The target was the ribosomal protein S18 acetylase RimI from Lachnospiraceae.

Target sequence: MLEIRDCENYDVAKALILEYSKIKGAESCFITLDKELADLEEFYKGGAILIGYENEKTIATIAIKNIDGNSCEAKRLYIKPEYRGKGYARFLMNEMLNKSRKLGFSEVTFTTKPEVMSVGYGLYQRMGFEETSTKDGVASMRMAL

Starting minibinder sequence: MEFTLEEVEAAADHIRNHTYPGGPLTPEEEALADANIKTAYDYYDNKDWDTLEVFLEDFDFYI

Modelled complex:
């Protein structure tokens, strides 16, 4: 069973984000990676980094970046490959929304690549996210909280 | 949601080529990819669309 906790060990979060950054086709998602990894605590200040656990193993992450105190950006949704196919992506997205509400945000945004991500895109729309723009194959999504 | 064969074929390609970090797949990663791809096709063949959707969501994300 997946358990979600606020990140207490930033080395764990760094390892998961680095693993994600090495997946072929994800390169455009990591333009600011050096700045983010230099100080994860500062980069996500006012937001959160959530770590997913199966038993004692750290297997997933999703983060919430504070934009302006009203809006936040969901980032770094990643599940280790051996733990996929269990419905964890849906669970992580819902826990991110719950945390975003608890933190007082009124809007969640994120970017995704819908031309490759047709199933994930469907999930996001059913959750209530709307596409606001698309540029170079990258869709910007938003949802009022 | 109902899936087409073309959509499942695209998902299978994605599972193999965009799931694992780094270089060439290890034998364990190859076996895992093969098993997951077979599972997706089994759900498709049985027309178990809701289960297939939840299954594929874990392979079809970038945020």
């Amino acid at each position: 069973m997946l358990e979600i906790r606020d990140c207490e060990n930033y080395d764990v979060a760094k390892a998961l984000i680095l693993e994600y950054s090495k997946i072929k086709g994800a390169e455009s998602c990591f333009i600011t990676l050096d700045k983010e990894l230099a100080d994860l605590e500062e980069f996500y200040k006012g937001g959160a980094i959530l770590i997913g656990y199966e038993n004692e193993k750290t297997i997933a992450t999703i983060a919430i970046k504070n934009i302006d105190g009203n809006s936040c950006e969901a980032k770094r949704l990643y599940i280790k490959p051996e733990y996929r196919g269990k419905g964890y992506a849906r669970f992580l997205m819902n826990e991110m929304l719950n945390k975003s509400r608890k933190l007082g945000f009124s809007e969640v945004t994120f970017t995704t690549k819908p031309e490759v991500m047709s199933v994930g895109y469907g999930l996001y729309q059913r959750m209530g996210f709307e596409e606001t723009s698309t540029k170079d194959g990258v869709a910007s999504m938003r949802m009022a909280l | 949601m109902e899936f087409t064969l073309e959509e499942v074929e695209a998902a299978a390609d994605h599972i193999r080529n965009h799931t694992y970090p780094g270089g060439p797949l290890t034998p364990e990663e190859e076996a895992l990819a093969d098993a997951n791809i077979k599972t997706a096709y089994d759900y498709y063949d049985n027309k178990d669309w809701d289960t297939l959707e939840v299954f594929l969501e874990d392979f079809d994300f970038y945020i």

All structures and changes in binding described here were predicted by a computational model, and none was measured.

## Step 1: Y20F

Y20F removed the hydroxyl from the binder's Tyr20, a loop residue resting against the target's Pro81. The variant ranked better and became the parent sequence, the basis for further edits. Phe20 kept the proline contact, which suggests that the ring alone suited this nonpolar spot, although the contacts did not clearly explain the gain.

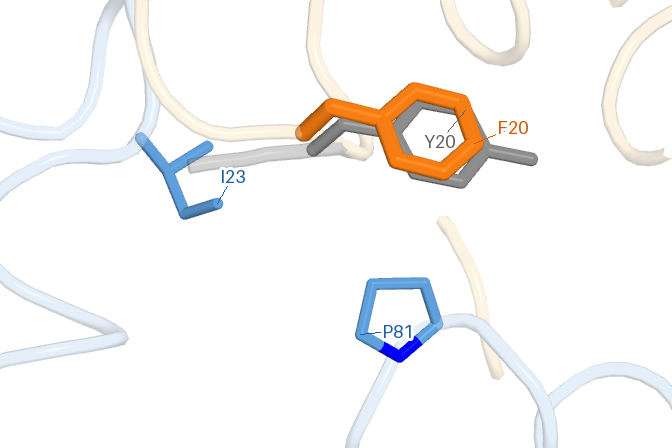
Y20F near the target's Ile23 and Pro81, with the old side chain in gray, the new one in orange and target residues in blue. Here and below, any dashes link polar atoms that lie close in one sampled model; the text follows the consensus of the predictions, so the two can differ.

## Step 2: D58N

Asp58, in the binder's third helix, hydrogen-bonded to the target's backbone from Gly85 through Ala89. D58N replaced its carboxylate with a neutral amide. By the model, this design was far less likely to bind, and it was dropped. Of those bonds, Asn58 kept only the one to Tyr88. A run of backbone NH groups can cradle an anion, and an amide was probably a poor substitute.

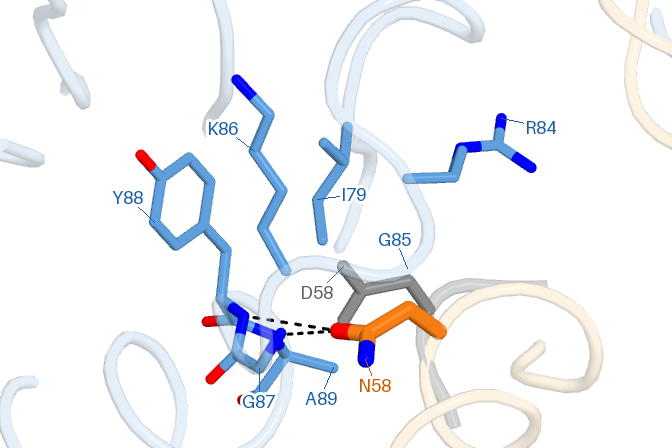
D58N beside the target's Ile79 and the stretch from Arg84 to Ala89.

## Step 3: F61D

F61D put an acid in place of Phe61, which lay in the binder's tail against the target's Leu77, Tyr78, Ile79 and Arg84. The edit was predicted to be tolerated, without a gain, so Phe61 stayed. Asp61 only grazed the target's Thr112, Lys113, Glu115 and Tyr124. The contacts did not explain why losing the ring cost so little.

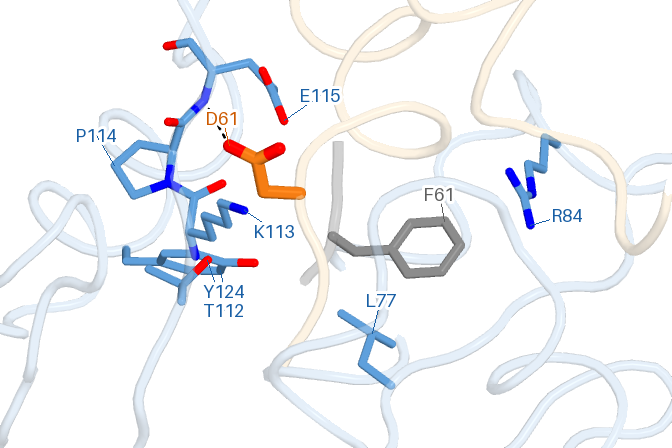
F61D with target residues including Leu77, Arg84, Thr112 and Tyr124.

## Step 4: D60L

Asp60 in the binder's third helix touched the target's Met117 and Gly120 and hydrogen-bonded to the backbone of Ser118, Val119 and Gly120. D60L made it nonpolar. The change was predicted to be advantageous and joined the parent sequence. Leu60 settled against Val119 and Gly120, while the binder's Glu7 reached Val119 and its Glu53 gained packing against the target's Leu123 and Arg126. Covering this patch with leucine may have been more favorable than stripping water from a carboxylate, even one that made hydrogen bonds.

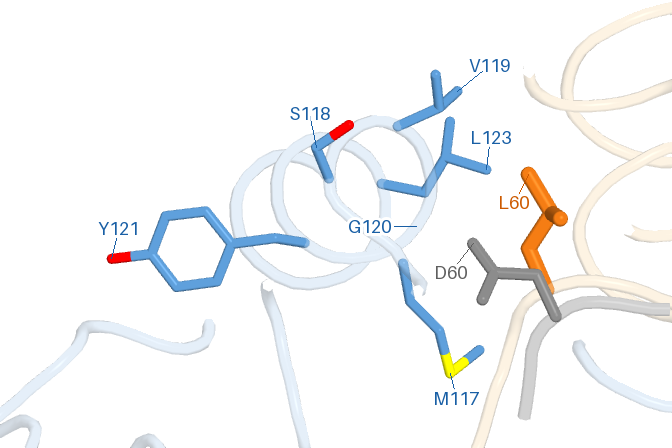
D60L beside the target's Met117 to Tyr121 and Leu123.

## Step 5: E57M

E57M replaced a glutamate in the binder's third helix that formed a salt bridge with the target's Arg90 and touched Leu123. The ranking hardly moved, and Glu57 was retained. Met57 contacted the target's Ala89, Arg90, Met93 and Leu123, so broader nonpolar contact perhaps offset the lost charge pair.

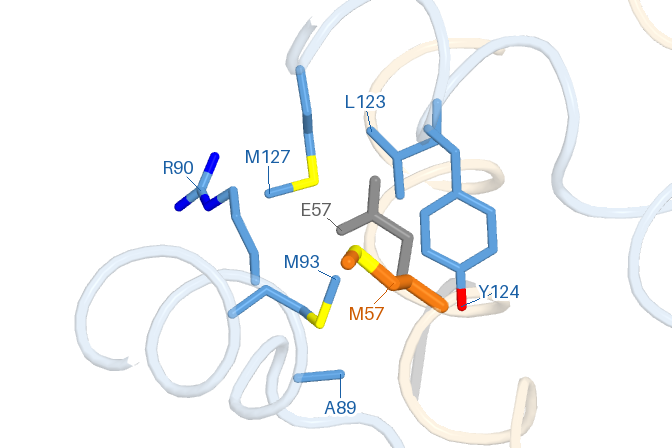
E57M among target residues including Ala89, Arg90, Met93 and Leu123.

## Step 6: D58E

D58E added a methylene to the binder's Asp58, the acid bonded to the target's backbone from Gly85 to Ala89. The variant ranked far worse and was set aside. Glu58 still bonded to Tyr88 and Ala89, but no longer to Gly85, Lys86 or Gly87. Charge alone was apparently insufficient, probably because the longer side chain could not center its carboxylate in the loop.

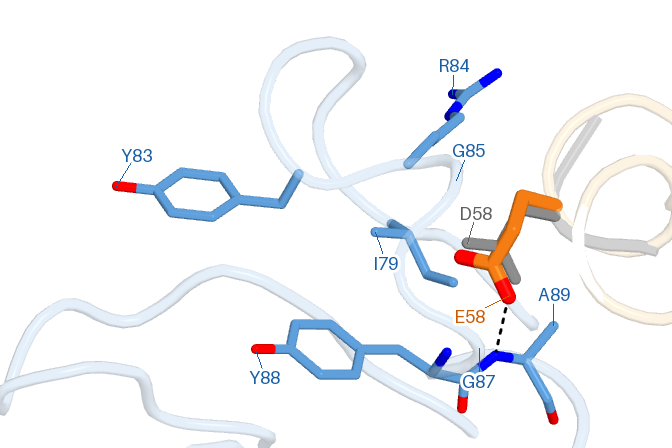
D58E with target residues including Arg84, Gly85, Gly87, Tyr88 and Ala89.

## Step 7: G22Y

The binder's loop residue Gly22 shared a backbone hydrogen bond with the target's Lys22, and G22Y gave it a large aromatic side chain. The model found binding about equally likely, so the parent sequence stood. Tyr22 leaned on the lysine without the backbone bond, possibly an even trade.

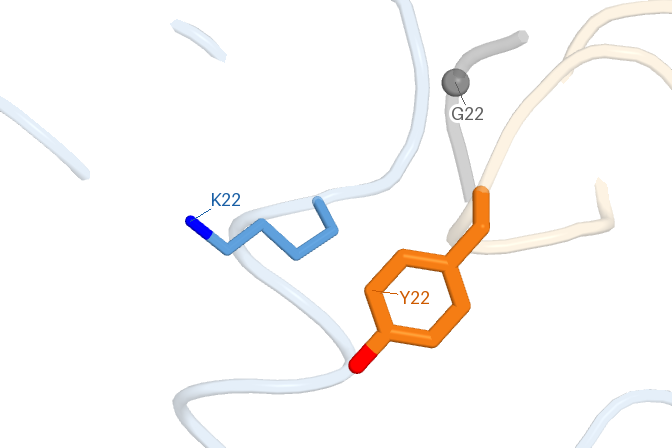
G22Y near the target's Lys22, with the old binder laid onto the new pose.

## Step 8: D58N

D58N was next made in the parent sequence carrying Leu60, where Asp58 still engaged the target's backbone from Gly85 to Ala89. It was predicted to be severely damaging and was not kept. Asn58 bonded only to Tyr88 and Ala89. Together with steps 2 and 6, this suggested that the site needed both the charge and the short reach of aspartate.

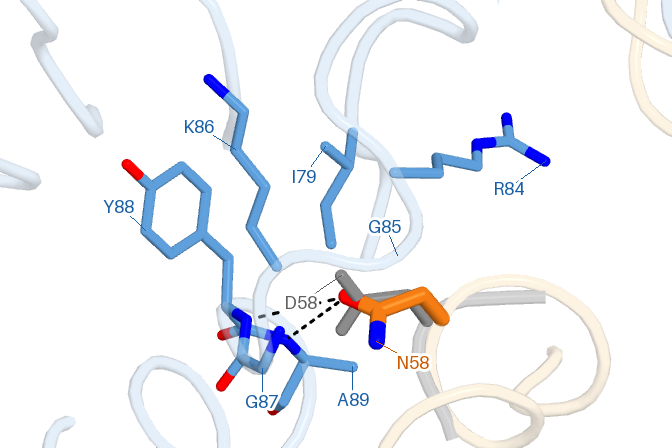
D58N alongside the target's Ile79 and Arg84 through Ala89.

## Step 9: L56W

L56W enlarged Leu56, a residue of the binder's third helix that by now only brushed the target's Leu123. The design ranked worse, and leucine remained. Trp56 met the target's Val119, but the binder's Glu57 lost contact with Leu123 and its Leu60 with Gly120. The bulky indole may have disturbed the fit of its neighbors.

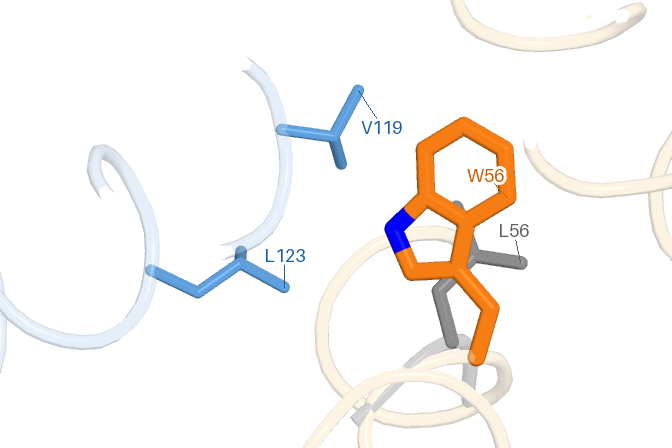
L56W near the target's Val119 and Leu123.

## Step 10: E53Y

Glu53, also in the binder's third helix, formed salt bridges with the target's Arg90 and Arg126 and lay against Leu123. E53Y exchanged it for an uncharged aromatic residue. Binding became less likely, by the model, and the edit was discarded. Tyr53 kept contact with Leu123 and Arg126, so the likely cost was the loss of charge pairing with the arginines.

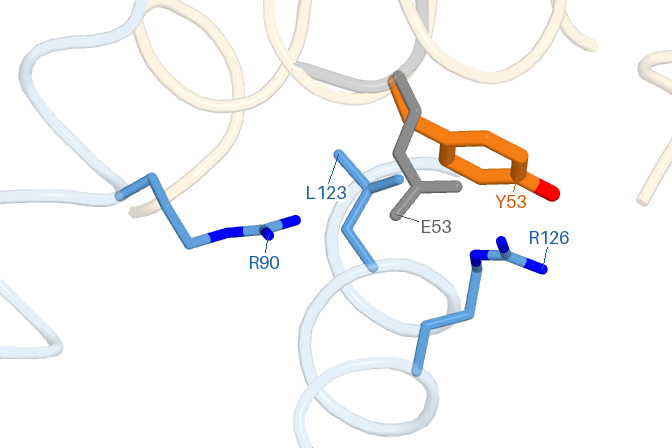
E53Y with the target's Arg90, Leu123 and Arg126.

## Step 11: Y62Q

Y62Q altered Tyr62 in the binder's tail. Its side chain touched the target's Tyr20, Ala26 and Met117 and hydrogen-bonded to the backbone of Gly25 and Ala26, while its own backbone bonded to Thr112 and Tyr124. The variant ranked better and became the parent sequence. Gln62 kept only the bonds to Thr112 and Tyr124, and the binder's Met1 gained a contact with the target's Gly122. A smaller, flexible side chain may have let the tail sit more easily, but the contacts alone did not account for the improvement.

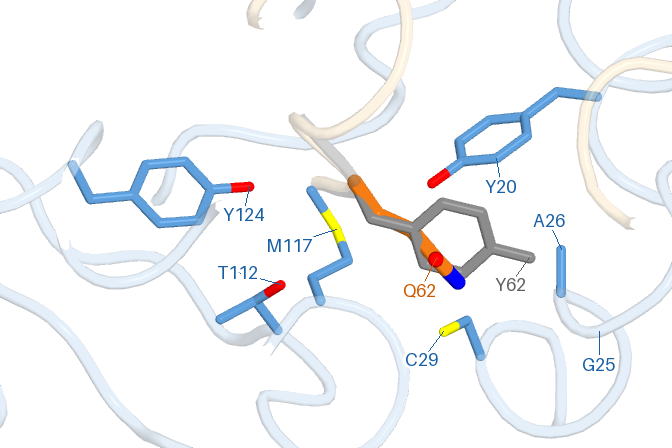
Y62Q among target residues including Tyr20, Ala26, Thr112, Met117 and Tyr124.

## Step 12: F59K

Phe59 in the binder's third helix rested on the target's Arg84 and Gly85, and F59K turned it into a lysine. The model rated this design far less likely to bind, so Phe59 stayed. Lys59 touched Arg84 and bonded to its backbone, while the binder's Thr19 and Leu32 lost contact with the target's Arg84 and Glu82, respectively. A positive charge next to the arginine was a plausible cause.

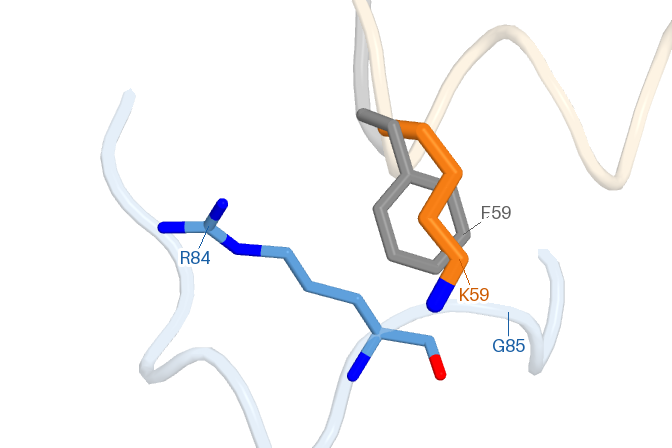
F59K beside the target's Arg84 and Gly85.

## Step 13: Y41F

Y41F took the hydroxyl from Tyr41, a residue of the binder's second helix with no lasting target contact. It was predicted to be neutral and was not carried forward. Phe41 also stayed clear of the target, which probably explained the indifference.

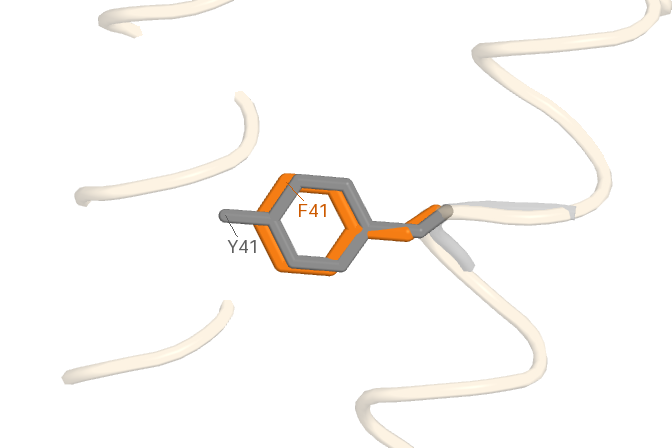
Y41F, with no target residue close enough to be drawn.

## Step 14: A10L

Ala10 in the binder's first helix had no consistent partner on the target, and A10L extended its reach. The variant ranked about level with the parent sequence, which was kept. Leu10 just skimmed the target's Ser118, presumably too lightly to matter.

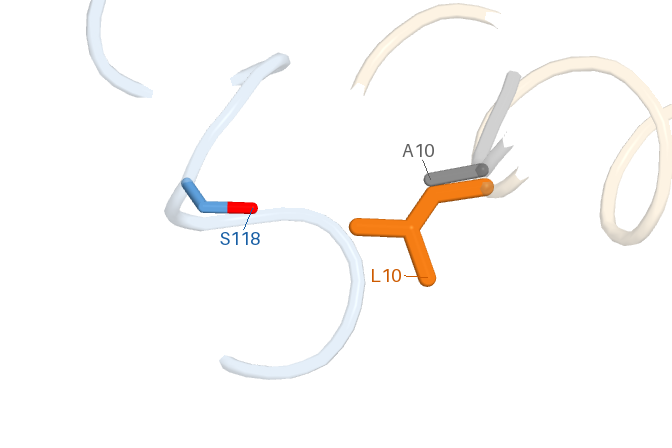
A10L near the target's Ser118.

## Step 15: G23D

G23D placed an acid at the binder's Gly23, a loop position without a stable target contact. Predicted binding was essentially unchanged, and glycine stayed. Asp23 did form a salt bridge with the target's Lys24. Such pairs often add little when exposed to water on flexible loops, as may have happened here.

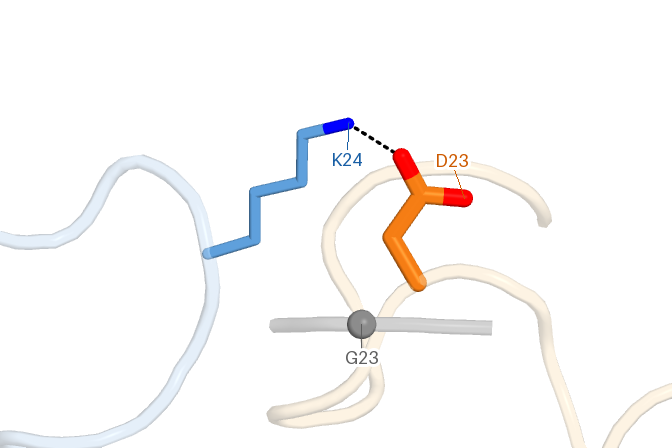
G23D beside the target's Lys24.

## Step 16: F59Q

F59Q put a neutral, polar side chain in place of the binder's Phe59, which lay against the target's Arg84 and Gly85. The edit was predicted to be tolerated but offered no advantage and was not adopted. Gln59 made only glancing contact with those residues. The ring therefore seemed dispensable, pointing to lysine's charge as the likelier problem in step 12.

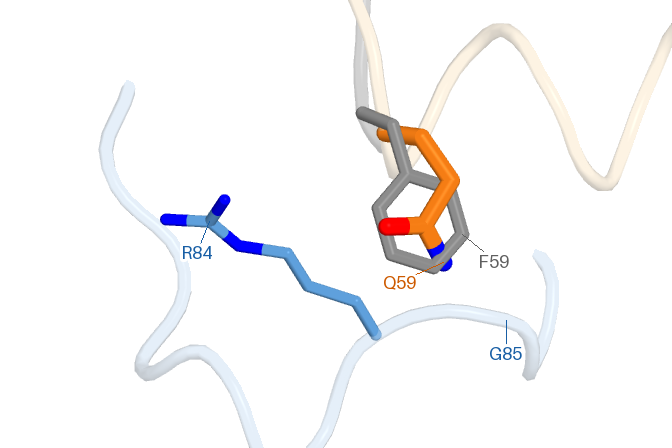
F59Q with the target's Arg84 and Gly85.

## Step 17: W49Y

W49Y substituted a smaller aromatic residue for Trp49, which sat in the binder's third helix without regularly touching the target. By the model, binding was about as likely as before, and the parent sequence stood. Tyr49 likewise found no partner, consistent with a position outside the interface.

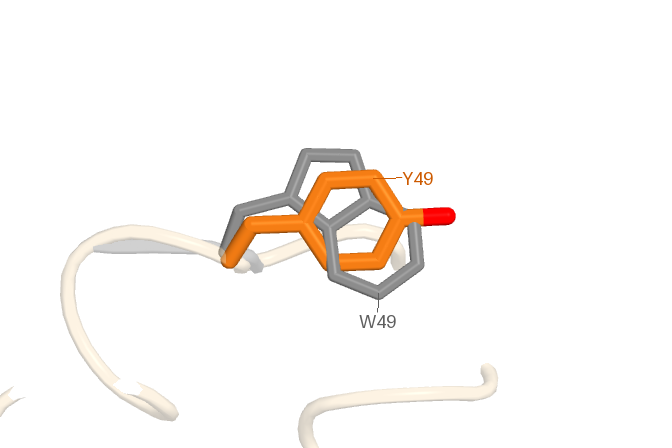
W49Y, with no target residue near enough to be shown.

## Step 18: I63Y

The binder's C-terminal Ile63 nestled among the target's Ala74, Lys75, Leu77, Met93, Phe110 and Tyr124, and its backbone hydrogen-bonded to the target's Tyr20, Arg76 and Leu77. I63Y introduced a phenol ring there. The edit was predicted to be damaging and was dropped. Tyr63 kept the same side-chain neighbors but lost the backbone bonds to Arg76 and Leu77, and the binder's Gln62 lost its bond to the target's Thr112. Fitting the larger ring probably pushed the tail out of register.

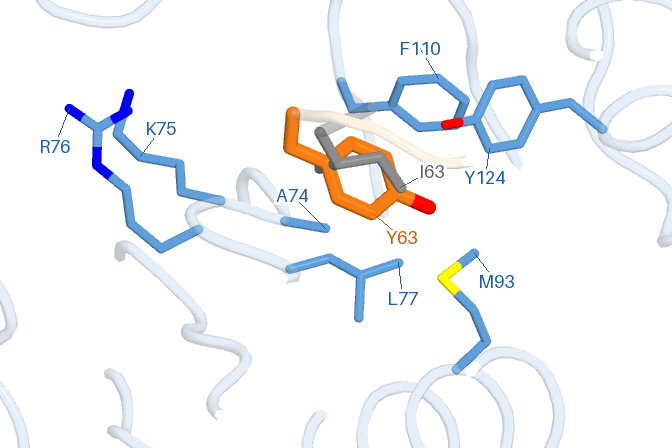
I63Y among the target's Ala74 to Leu77, Met93, Phe110 and Tyr124.

## Step 19: V54I

V54I added a methyl group to Val54 in the binder's third helix, which lightly touched the target's Gly87 and Arg90. The ranking stayed about the same, and valine was retained. Ile54 made firmer contact with Arg90, apparently too small a change to count.

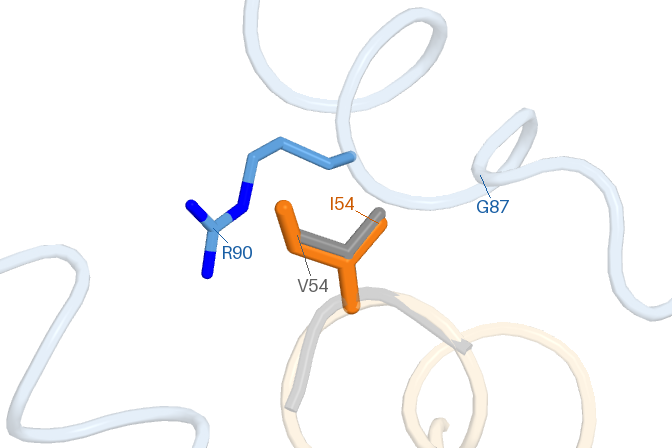
V54I near the target's Gly87 and Arg90.

## The resulting design

The best design was the parent sequence from step 11, carrying Y20F, D60L and Y62Q. It ranked far better than the start, and its interface was predicted with confidence.

Final sequence: MEFTLEEVEAAADHIRNHTFPGGPLTPEEEALADANIKTAYDYYDNKDWDTLEVFLEDFLFQI

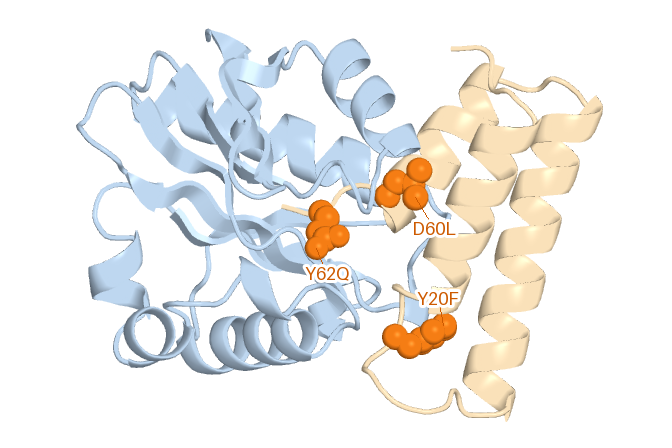
The whole final complex, with the target in pale blue, the binder in pale orange and the side chains changed by Y20F, D60L and Y62Q as orange spheres.

The predictions favored a binder held mainly by its third helix and C-terminal tail. The clearest preference was for aspartate at binder position 58, facing the target's backbone from Gly85 to Ala89. They also favored isoleucine at 63, filling a largely nonpolar pocket while preserving the tail's backbone bonds, glutamate at 53 to pair with the target's Arg90 and Arg126, and leucine at 60 over the target's Val119 and Gly120. Phenylalanine at binder position 20 and glutamine at 62 each ranked above tyrosine.

The edits tried at binder positions 10, 22, 23, 41, 49, 54, 57 and 61 made little predicted difference, even when they added contacts. The changes to avoid, by the model, were neutralizing or lengthening Asp58, trading the acid at 53 for an aromatic ring, placing bulky aromatics at 56 or 63, and putting a positive charge at 59 beside the target's Arg84.